# Designing a minibinder against a DUF4363 family protein

The target is a DUF4363 family protein from Paenalkalicoccus suaedae.

Target sequence: MLITIVLILSFSLYQSQKELDHQYSRALYQTVLATDQFATYLEDSPESNSNIEIYSLTVTNATRNVYGFNSDMSERNREYRELFSDYETAFIEFQEDNVSVEQLASTVRELHTKLMEDYESQ

Starting binder sequence: HSRMSERVRERLANVLRSVERAERQADDDDDEYYQELSQVRELLQYAIENGDEDAISEAIKELLEIARDTDNNDVMQQAVQALMYLPEVEQ

This is the structural model for those sequences.
């Protein structure tokens, strides 16, 4: 009885952790895709500010999902917080005409590169 | 009223379906933006049926404001998904 209960709980915990790892990898990949899409748009098509905001919101939504899988105090979460904050600041500066579209594109591409490196290291 | 191309009409129909999903998610979560999403859905439906481009623009503007302001990430996801049908022509 007790040994069987322990085995069932251990298997359930393993399956739960495997599912969480899969969900995190998917969230990270979606953020890789969103940042690539946004960087590509900025590099190729600088003309529509409303489209730029739509792409930016897609990135913001994806990054919030990544935060949901990391503890607030983890080293990984602190690094992402800095990267995403730098991105958010650059976007605000772009909206205020203090940063060019080329500078924004570079910032988004750098974010994408870091996220891709992290995704590939899994 | 409408001179919209079939491609534009199809994309707006996709926007409408995603707004309907956002509205249902907001209702399920008792989200503060439920009523605003319902108003966006009604305005967008009217605008598409009548080819009213100014009403379409207003509905999209309101949807963008909701996506910008909501703290419910599931609602935000549906709203952003709806909005992403608009730039897809350029990809």
């Amino acid at each position: 009885m007790l040994i069987t209960i322990v085995l069932i709980l251990s298997f359930s915990l393993y399956q739960s952790q495997k599912e969480l790892d899969h969900q995190y990898s998917r969230a990270l990949y979606q953020t890789v895709l969103a940042t690539d899409q946004f960087a590509t748009y900025l590099e190729d098509s600088p003309e529509s500010n409303s489209n730029i905001e739509i792409y930016s919101l897609t990135v913001t939504n994806a990054t919030r999902n990544v935060y949901g899988f990391n503890s607030d105090m983890s080293e990984r979460n602190r690094e992402y917080r800095e990267l995403f904050s730098d991105y958010e600041t650059a976007f605000i500066e772009f909206q205020e005409d203090n940063v060019s579209v080329e500078q924004l594109a570079s910032t988004v591409r750098e974010l994408h590169t870091k996220l891709m490196e992290d995704y590939e290291s899994q | 009223h409408s001179r919209m191309s079939e491609r534009v009409r199809e994309r707006l129909a996709n926007v409408l379906r995603s707004v309907e999903r956002a509205e249902r998610q907001a209702d399920d979560d008792d989200d503060e933006y439920y009523q605003e999403l319902s108003q966006v859905r009604e305005l967008l439906q009217y605008a598409i049926e009548n080819g009213d481009e100014d009403a379409i623009s207003e509905a999209i503007k309101e949807l963008l404001e909701i996506a910008r302001d909501t703290d419910n990430n599931d609602v935000m996801q549906q709203a952003v998904q709806a909005l992403m049908y608009l730039p897809e022509v350029e990809q």

All structures and binding effects here are computed, not measured, and may be mistaken.

## Trial 1: positions 33 and 57

Note on Y to F at position 33 with S to H at position 57: predicted affinity weakens sharply. Neither the binder's Y33, in a loop, nor its S57, in helix 3, holds a steady target contact, and the variant has no reliable placement on the target. The contacts do not explain the loss.

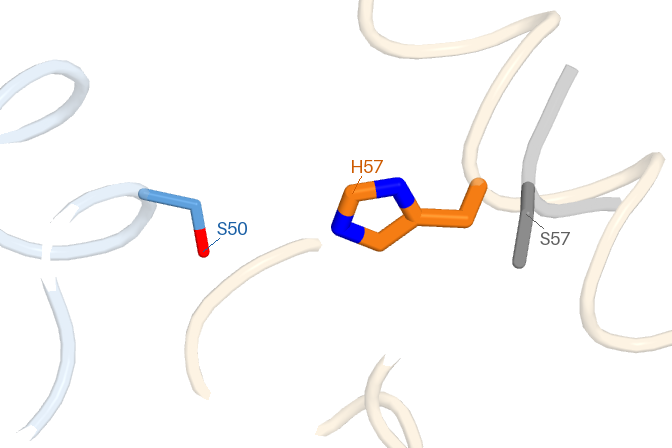
S to H at position 57 near target S50, with the variant overlaid on the earlier pose; the old side chain is gray, the new one orange and target residues blue. Each close-up shows one of several predicted models, with close polar atoms joined by dashes; the text goes by what most predictions agree on, which may be fewer bonds.

## Trial 2: positions 76 and 86

The variant with M to F at position 76 and L to Y at position 86 shows poorer predicted binding. In binder helix 4, M76 rests against target L57, T60 and N61, while L86 only grazes target I54. The new binding mode is uncertain. A rigid ring may fit less well than flexible methionine, but the pair does not separate the two effects.

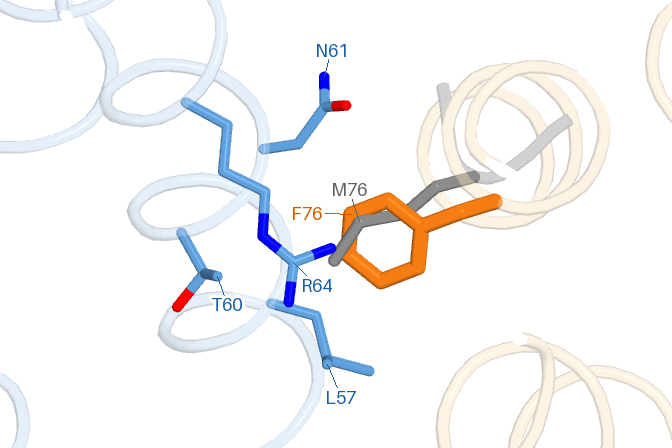
M to F at position 76, with target L57, T60, N61 and R64.

## Trial 3: position 61

K to E at position 61 seems, in the model, to enhance affinity. This helix 3 residue makes no lasting target contact in either form. Reversing its charge might alter long-range electrostatics or interactions within the binder, though the contacts offer no explanation. The variant becomes the current lead.

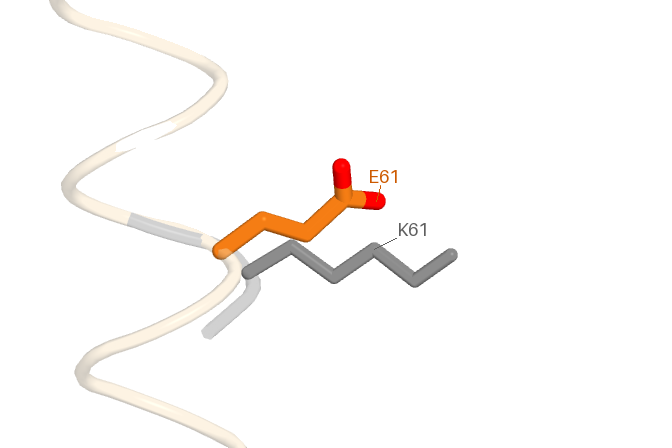
K to E at position 61, with no target residue near enough to draw.

## Trial 4: position 64

With L to K at position 64, the modelled interaction with the target is essentially unaffected. Leucine, in binder helix 3, lies against target E53. Lysine forms a salt bridge with that residue, hydrogen bonds to target S50 and leans on target I54. The cost of taking polar groups out of water may cancel what the new bonds provide. The swap is not kept.

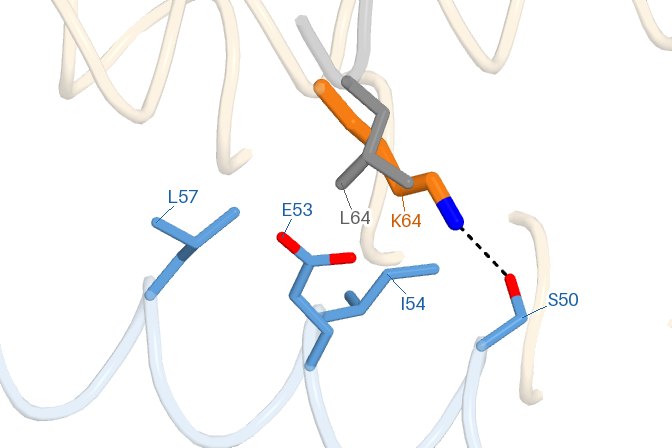
L to K at position 64, with target S50, E53, I54 and L57.

## Trial 5: position 76

For M to F at position 76 alone, predicted binding worsens greatly. The ring keeps methionine's contacts with target L57, T60 and N61 and adds R64. Binder M84 also gains target T58, and binder L86 gains target I54. However, binder N73 loses its hydrogen bonds to target N61, including those involving the backbones. The bulkier residue probably disturbs this polar anchor, at a cost the extra packing cannot repay.

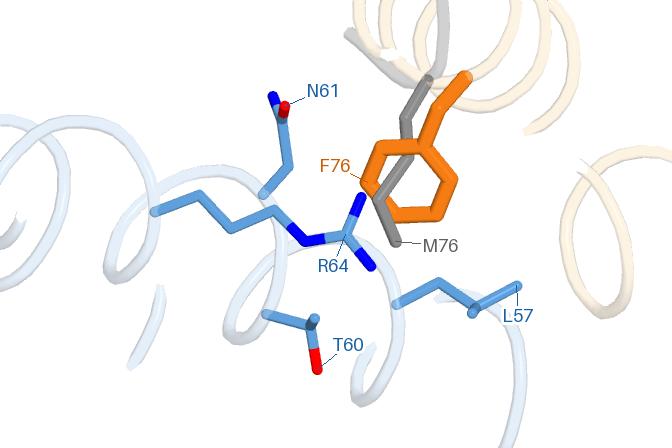
M to F at position 76, beside target L57, T60, N61 and R64.

## Trial 6: positions 64 and 87

L to Q at position 64 with P to G at position 87, compared with the current lead, is predicted to reduce affinity severely. Binder L64 touches target E53, and binder P87, in helix 4, sits against target N51, I54 and Y55. The variant cannot be placed with confidence. Glycine offers that patch no side chain and loosens the backbone, a plausible cause, though glutamine may contribute.

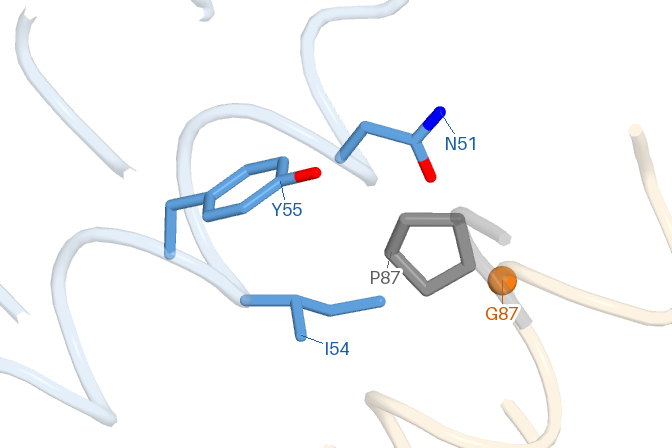
P to G at position 87 near target N51, I54 and Y55, with the variant overlaid on the earlier pose.

## Trial 7: position 80

Note on V to Y at position 80: expected affinity falls steeply. The valine, midway along binder helix 4, nestles against target L57 and T58. With tyrosine, no dependable arrangement of the complex emerges. The ring is probably too large for the space between the two proteins.

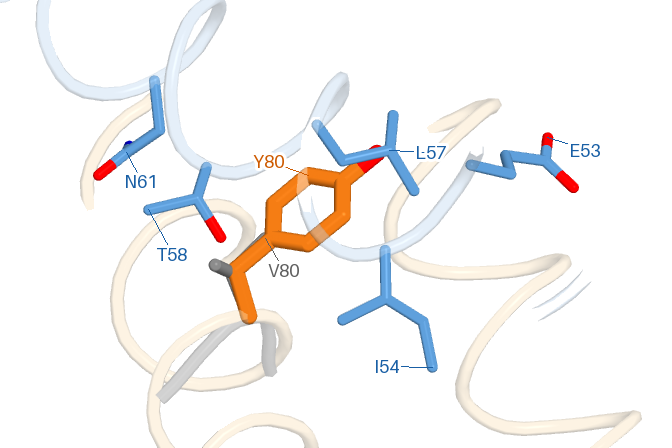
V to Y at position 80 near target E53, I54, L57, T58 and N61, with the variant overlaid on the earlier pose.

## Trial 8: position 80

The V to I variant at position 80 shows about the same predicted binding as the current lead. Isoleucine retains target L57 and T58 and reaches N61. Meanwhile, binder P87 loses touch with target Y55, and binder E90 loses its hydrogen bond to target N51. The site appears to accept one extra carbon without net benefit, and valine stays.

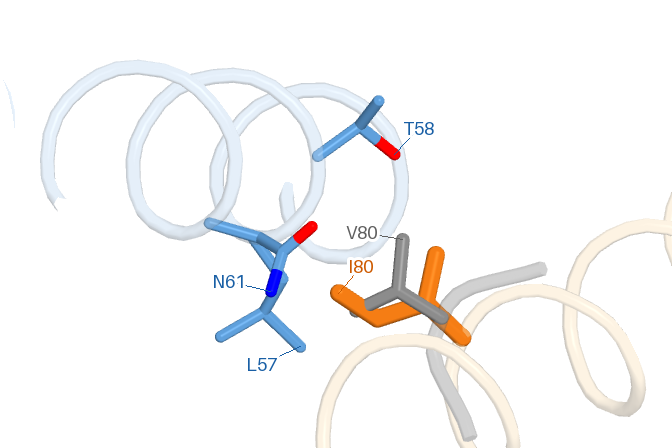
V to I at position 80, with target L57, T58 and N61.

## Trial 9: positions 77 and 87

Q to R at position 77 with P to N at position 87 seems to diminish modelled affinity. In binder helix 4, Q77 brushes target N61 and N65, and arginine merely brushes N61. Asparagine at 87 keeps target N51 but gives up I54 and Y55, and the bond from binder E90 to target N51 disappears. Losing that nonpolar contact is a likely cause, although neither swap is isolated.

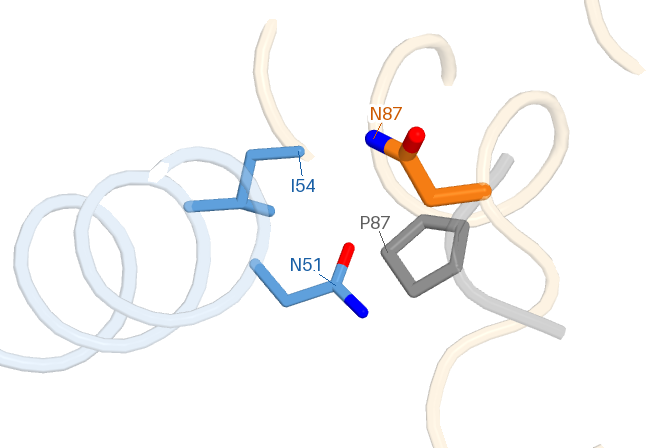
P to N at position 87 near target N51 and I54, with the old binder overlaid on the new pose.

## Trial 10: positions 68 and 91

With R to Q at position 68 and Q to L at position 91, the computed interaction suffers heavily. Binder R68, in helix 3, forms a salt bridge with target E53, whereas the terminal Q91 has no stable partner. The variant's position on the target is unresolved. Neutral glutamine cannot supply the charge pairing, which may account for part of the drop.

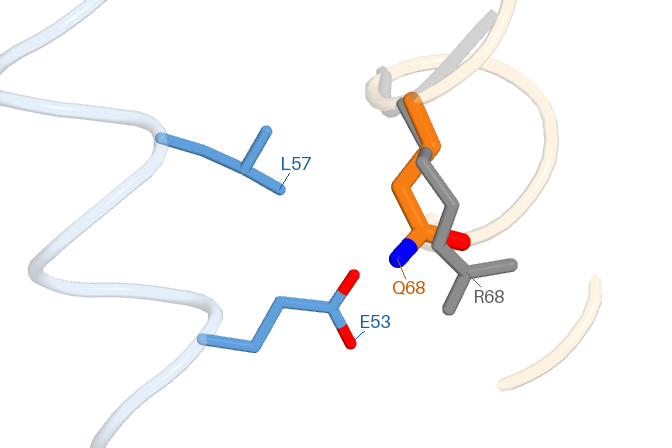
R to Q at position 68 near target E53 and L57, with the variant overlaid on the earlier pose.

## Trial 11: positions 67 and 83

For A to L at position 67 with L to M at position 83, predicted binding is much worse. Binder A67, in helix 3, only skims target L57, and binder L83, in helix 4, presses against target I54. No trustworthy complex results. Both new residues are nonpolar, so the trouble may be shape: leucine needs more room than alanine, and methionine lacks leucine's branch.

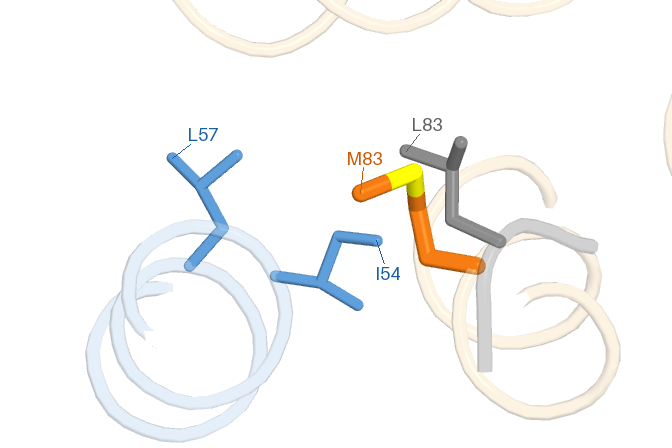
L to M at position 83 near target I54 and L57, with the variant overlaid on the earlier pose.

## Trial 12: positions 64 and 83

Relative to the current lead, L to H at position 64 with L to V at position 83 is predicted to cut affinity drastically. The two binder leucines cover the neighboring target residues E53 and I54, and the variant has no well-defined docking. Valine may be too short to reach I54, or histidine's ring may fit poorly beside E53.

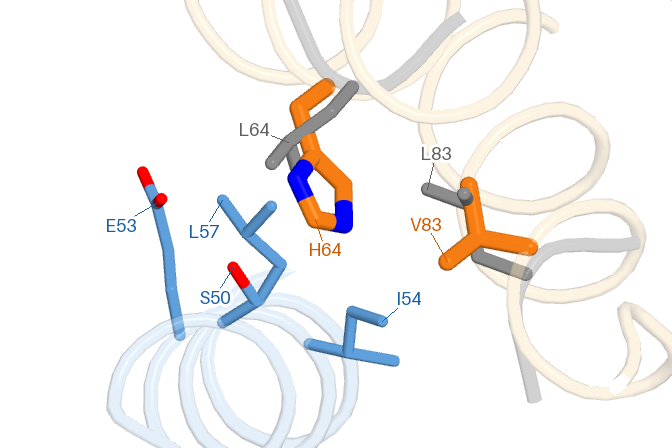
L to H at position 64 and L to V at position 83 near target S50, E53, I54 and L57, with the variant overlaid on the earlier pose.

## Trial 13: positions 86 and 87

Note on L to Y at position 86 with P to L at position 87: predicted affinity improves. Binder position 86 has no steady target contact before or after. Leucine at 87 meets the same target residues as proline, N51, I54 and Y55. It may cover them more fully, and it restores a backbone NH that could steady the end of helix 4. Neither swap is tested alone, and both join the current lead.

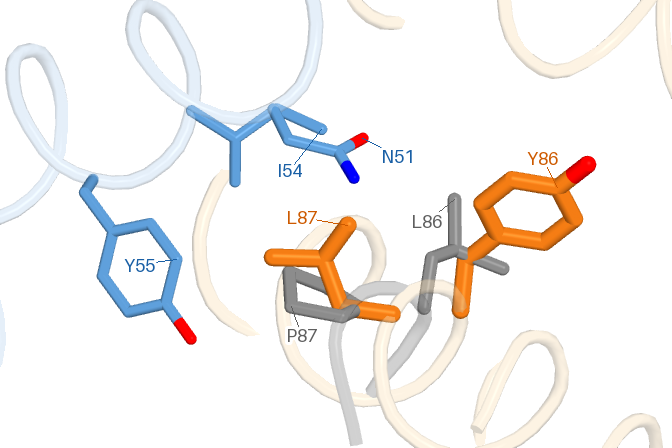
P to L at position 87 and L to Y at position 86, with target N51, I54 and Y55.

## Trial 14: positions 68 and 73

The variant with R to M at position 68 and N to R at position 73 shows far poorer predicted binding. Binder R68 pairs with target E53, while binder N73, early in helix 4, hydrogen bonds to target N61 and N65 and lies against R64. The model finds no convincing fit for the variant. Methionine removes a salt bridge and arginine brings a positive charge near target R64, so either could be responsible.

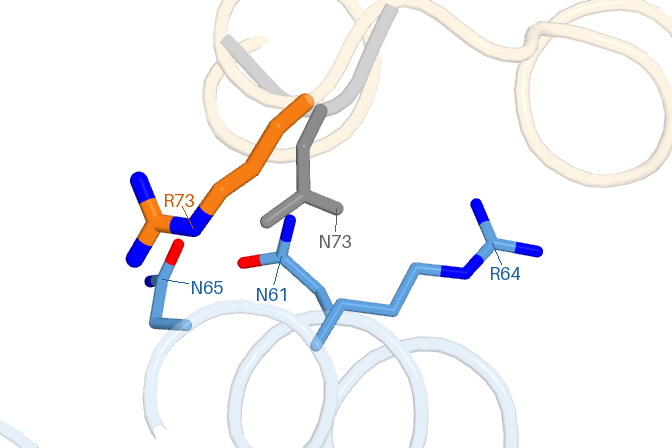
N to R at position 73 near target N61, R64 and N65, with the variant overlaid on the earlier pose.

## Trial 15: positions 76 and 83

M to F at position 76 with L to F at position 83 seems to diminish computed affinity greatly. Binder M76 contacts target L57, T60 and N61, and binder L83 contacts target I54. With two rings, the placement becomes unreliable. Phenylalanine at 76 is already unfavorable alone in trial 5, so little can be concluded about position 83.

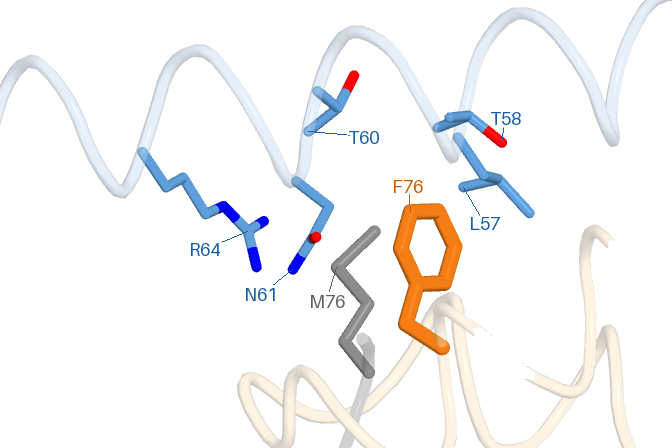
M to F at position 76 near target L57, T58, T60, N61 and R64, with the variant overlaid on the earlier pose.

## Trial 16: positions 73 and 84

With N to D at position 73 and M to Q at position 84, the predicted interaction suffers. Aspartate gains a salt bridge to target R64 but loses asparagine's hydrogen bonds to target N61 and N65. Glutamine at 84, in helix 4, touches target T58 in place of I54 and Y55. Binder L64 picks up target S50, and binder M76 picks up target R64. These gains apparently fail to replace the lost hydrogen bonds and nonpolar cover.

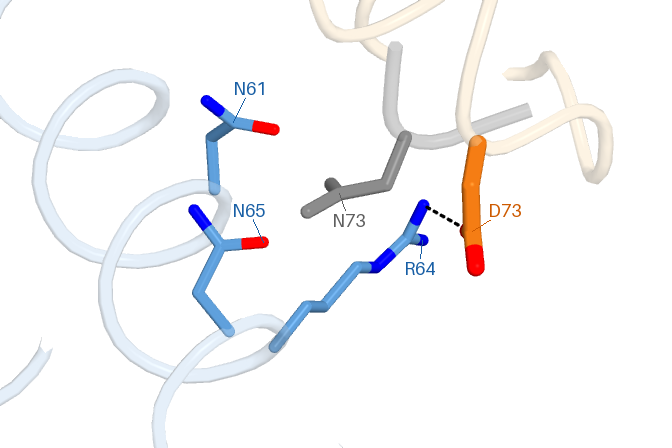
N to D at position 73, with target N61, R64 and N65.

## Trial 17: positions 76 and 90

For M to F at position 76 with E to D at position 90, modelled binding worsens markedly. Binder M76 lies along target L57, T60 and N61, while binder E90, at the end of helix 4, has only a glancing contact with target N51. The variant's orientation is undetermined. Given trial 5, phenylalanine is the likelier culprit, and the effect of the shorter acid remains unknown.

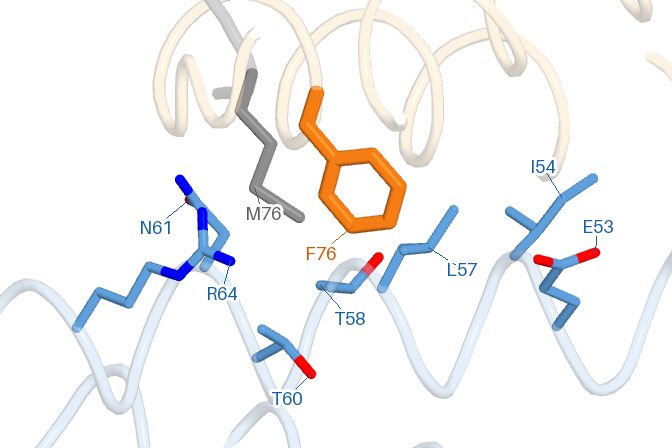
M to F at position 76 near target E53, I54, L57, T58, T60, N61 and R64, with the variant overlaid on the earlier pose.

## Trial 18: positions 64 and 77

L to I at position 64 with Q to Y at position 77, compared with the current lead, is predicted to enhance affinity. The binder shifts on the target. Isoleucine meets the nonpolar target residues I54 and L57 in place of E53. Where glutamine only brushed target N61 and N65, tyrosine lies against target R26 and Q30 and makes a backbone hydrogen bond with Q30.

Binder D74 gains a salt bridge to target R26. Binder N73 trades its backbone bonds with target N61 for one with N65 and touches target F69, while binder R68 loses its bridge to target E53. Better-matched packing and the reach toward R26 and Q30 may outweigh those losses. Both swaps are carried forward, with their separate shares unknown.

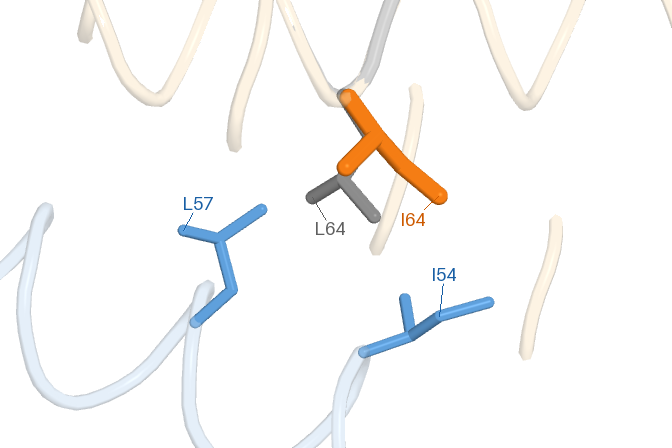
L to I at position 64 near target I54 and L57, with the old binder overlaid on the new pose.

## Trial 19: positions 64 and 77

Note on I to L at position 64 with Y to H at position 77: predicted affinity weakens. The binder shifts again. Leucine returns to target E53, and histidine hydrogen bonds to target N61, leaving R26 and Q30. Binder R68 regains target E53, and binder N73 recovers its backbone bonds with target N61 while losing the one with N65 and its contact with F69. The bridge from binder D74 to target R26 also goes. This suggests that I64, Y77 or both sustain the more favorable pose, and both stay.

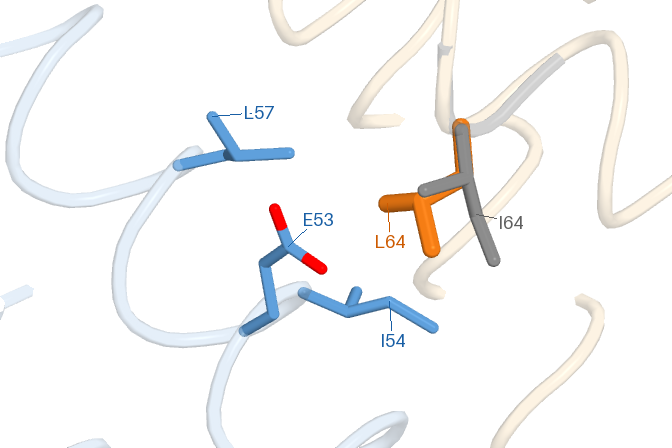
I to L at position 64 near target E53, I54 and L57, with the old binder overlaid on the new pose.

## What the predictions favor

The best design comes from trial 18. It carries I64, Y77, E61, Y86 and L87, has a confidently modelled interface, and is predicted to bind far better than the start.

Final binder sequence: HSRMSERVRERLANVLRSVERAERQADDDDDEYYQELSQVRELLQYAIENGDEDAISEAIEELIEIARDTDNNDVMYQAVQALMYYLEVEQ

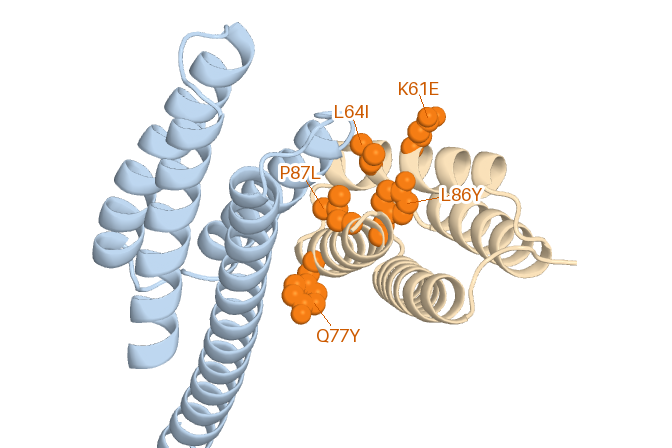
The final complex, with the target pale blue, the binder pale orange and side chains that differ from the start as orange spheres.

The predictions favor a helix 4 that presents nonpolar side chains to the target's helical face. Binder I64, L83, Y86 and L87 gather around target I54, with L87 also reaching Q37, N51 and Y55. Binder M84 covers target Q30, L33, A34 and T58. Position 80, against target Q30, T58 and N61, suits a compact branched residue such as valine or isoleucine. Position 76, against target N61, R64 and N65, does better with flexible methionine than with phenylalanine.

Around this core, the favored design uses asparagine at 73 by target N65 and F69, an acid at 74 for target R26, and tyrosine at 77 over target R26 and Q30. Hydrogen bonds link binder T70 to target R64, binder Q81 to target Q30, and binder Q91 to target Y55. Glutamate at binder position 61 helps without a steady contact.

The clearest swaps to avoid are phenylalanine at 76 and tyrosine at 80. On the weaker evidence of paired swaps, the predictions also discourage replacing N73 or L83, glycine or asparagine at 87, and glutamine at 84. Removing R68 is likewise suspect in the earlier pose, though the final one does without its salt bridge. A new salt bridge alone does not assure better predicted binding, and fit appears to matter more than added bulk.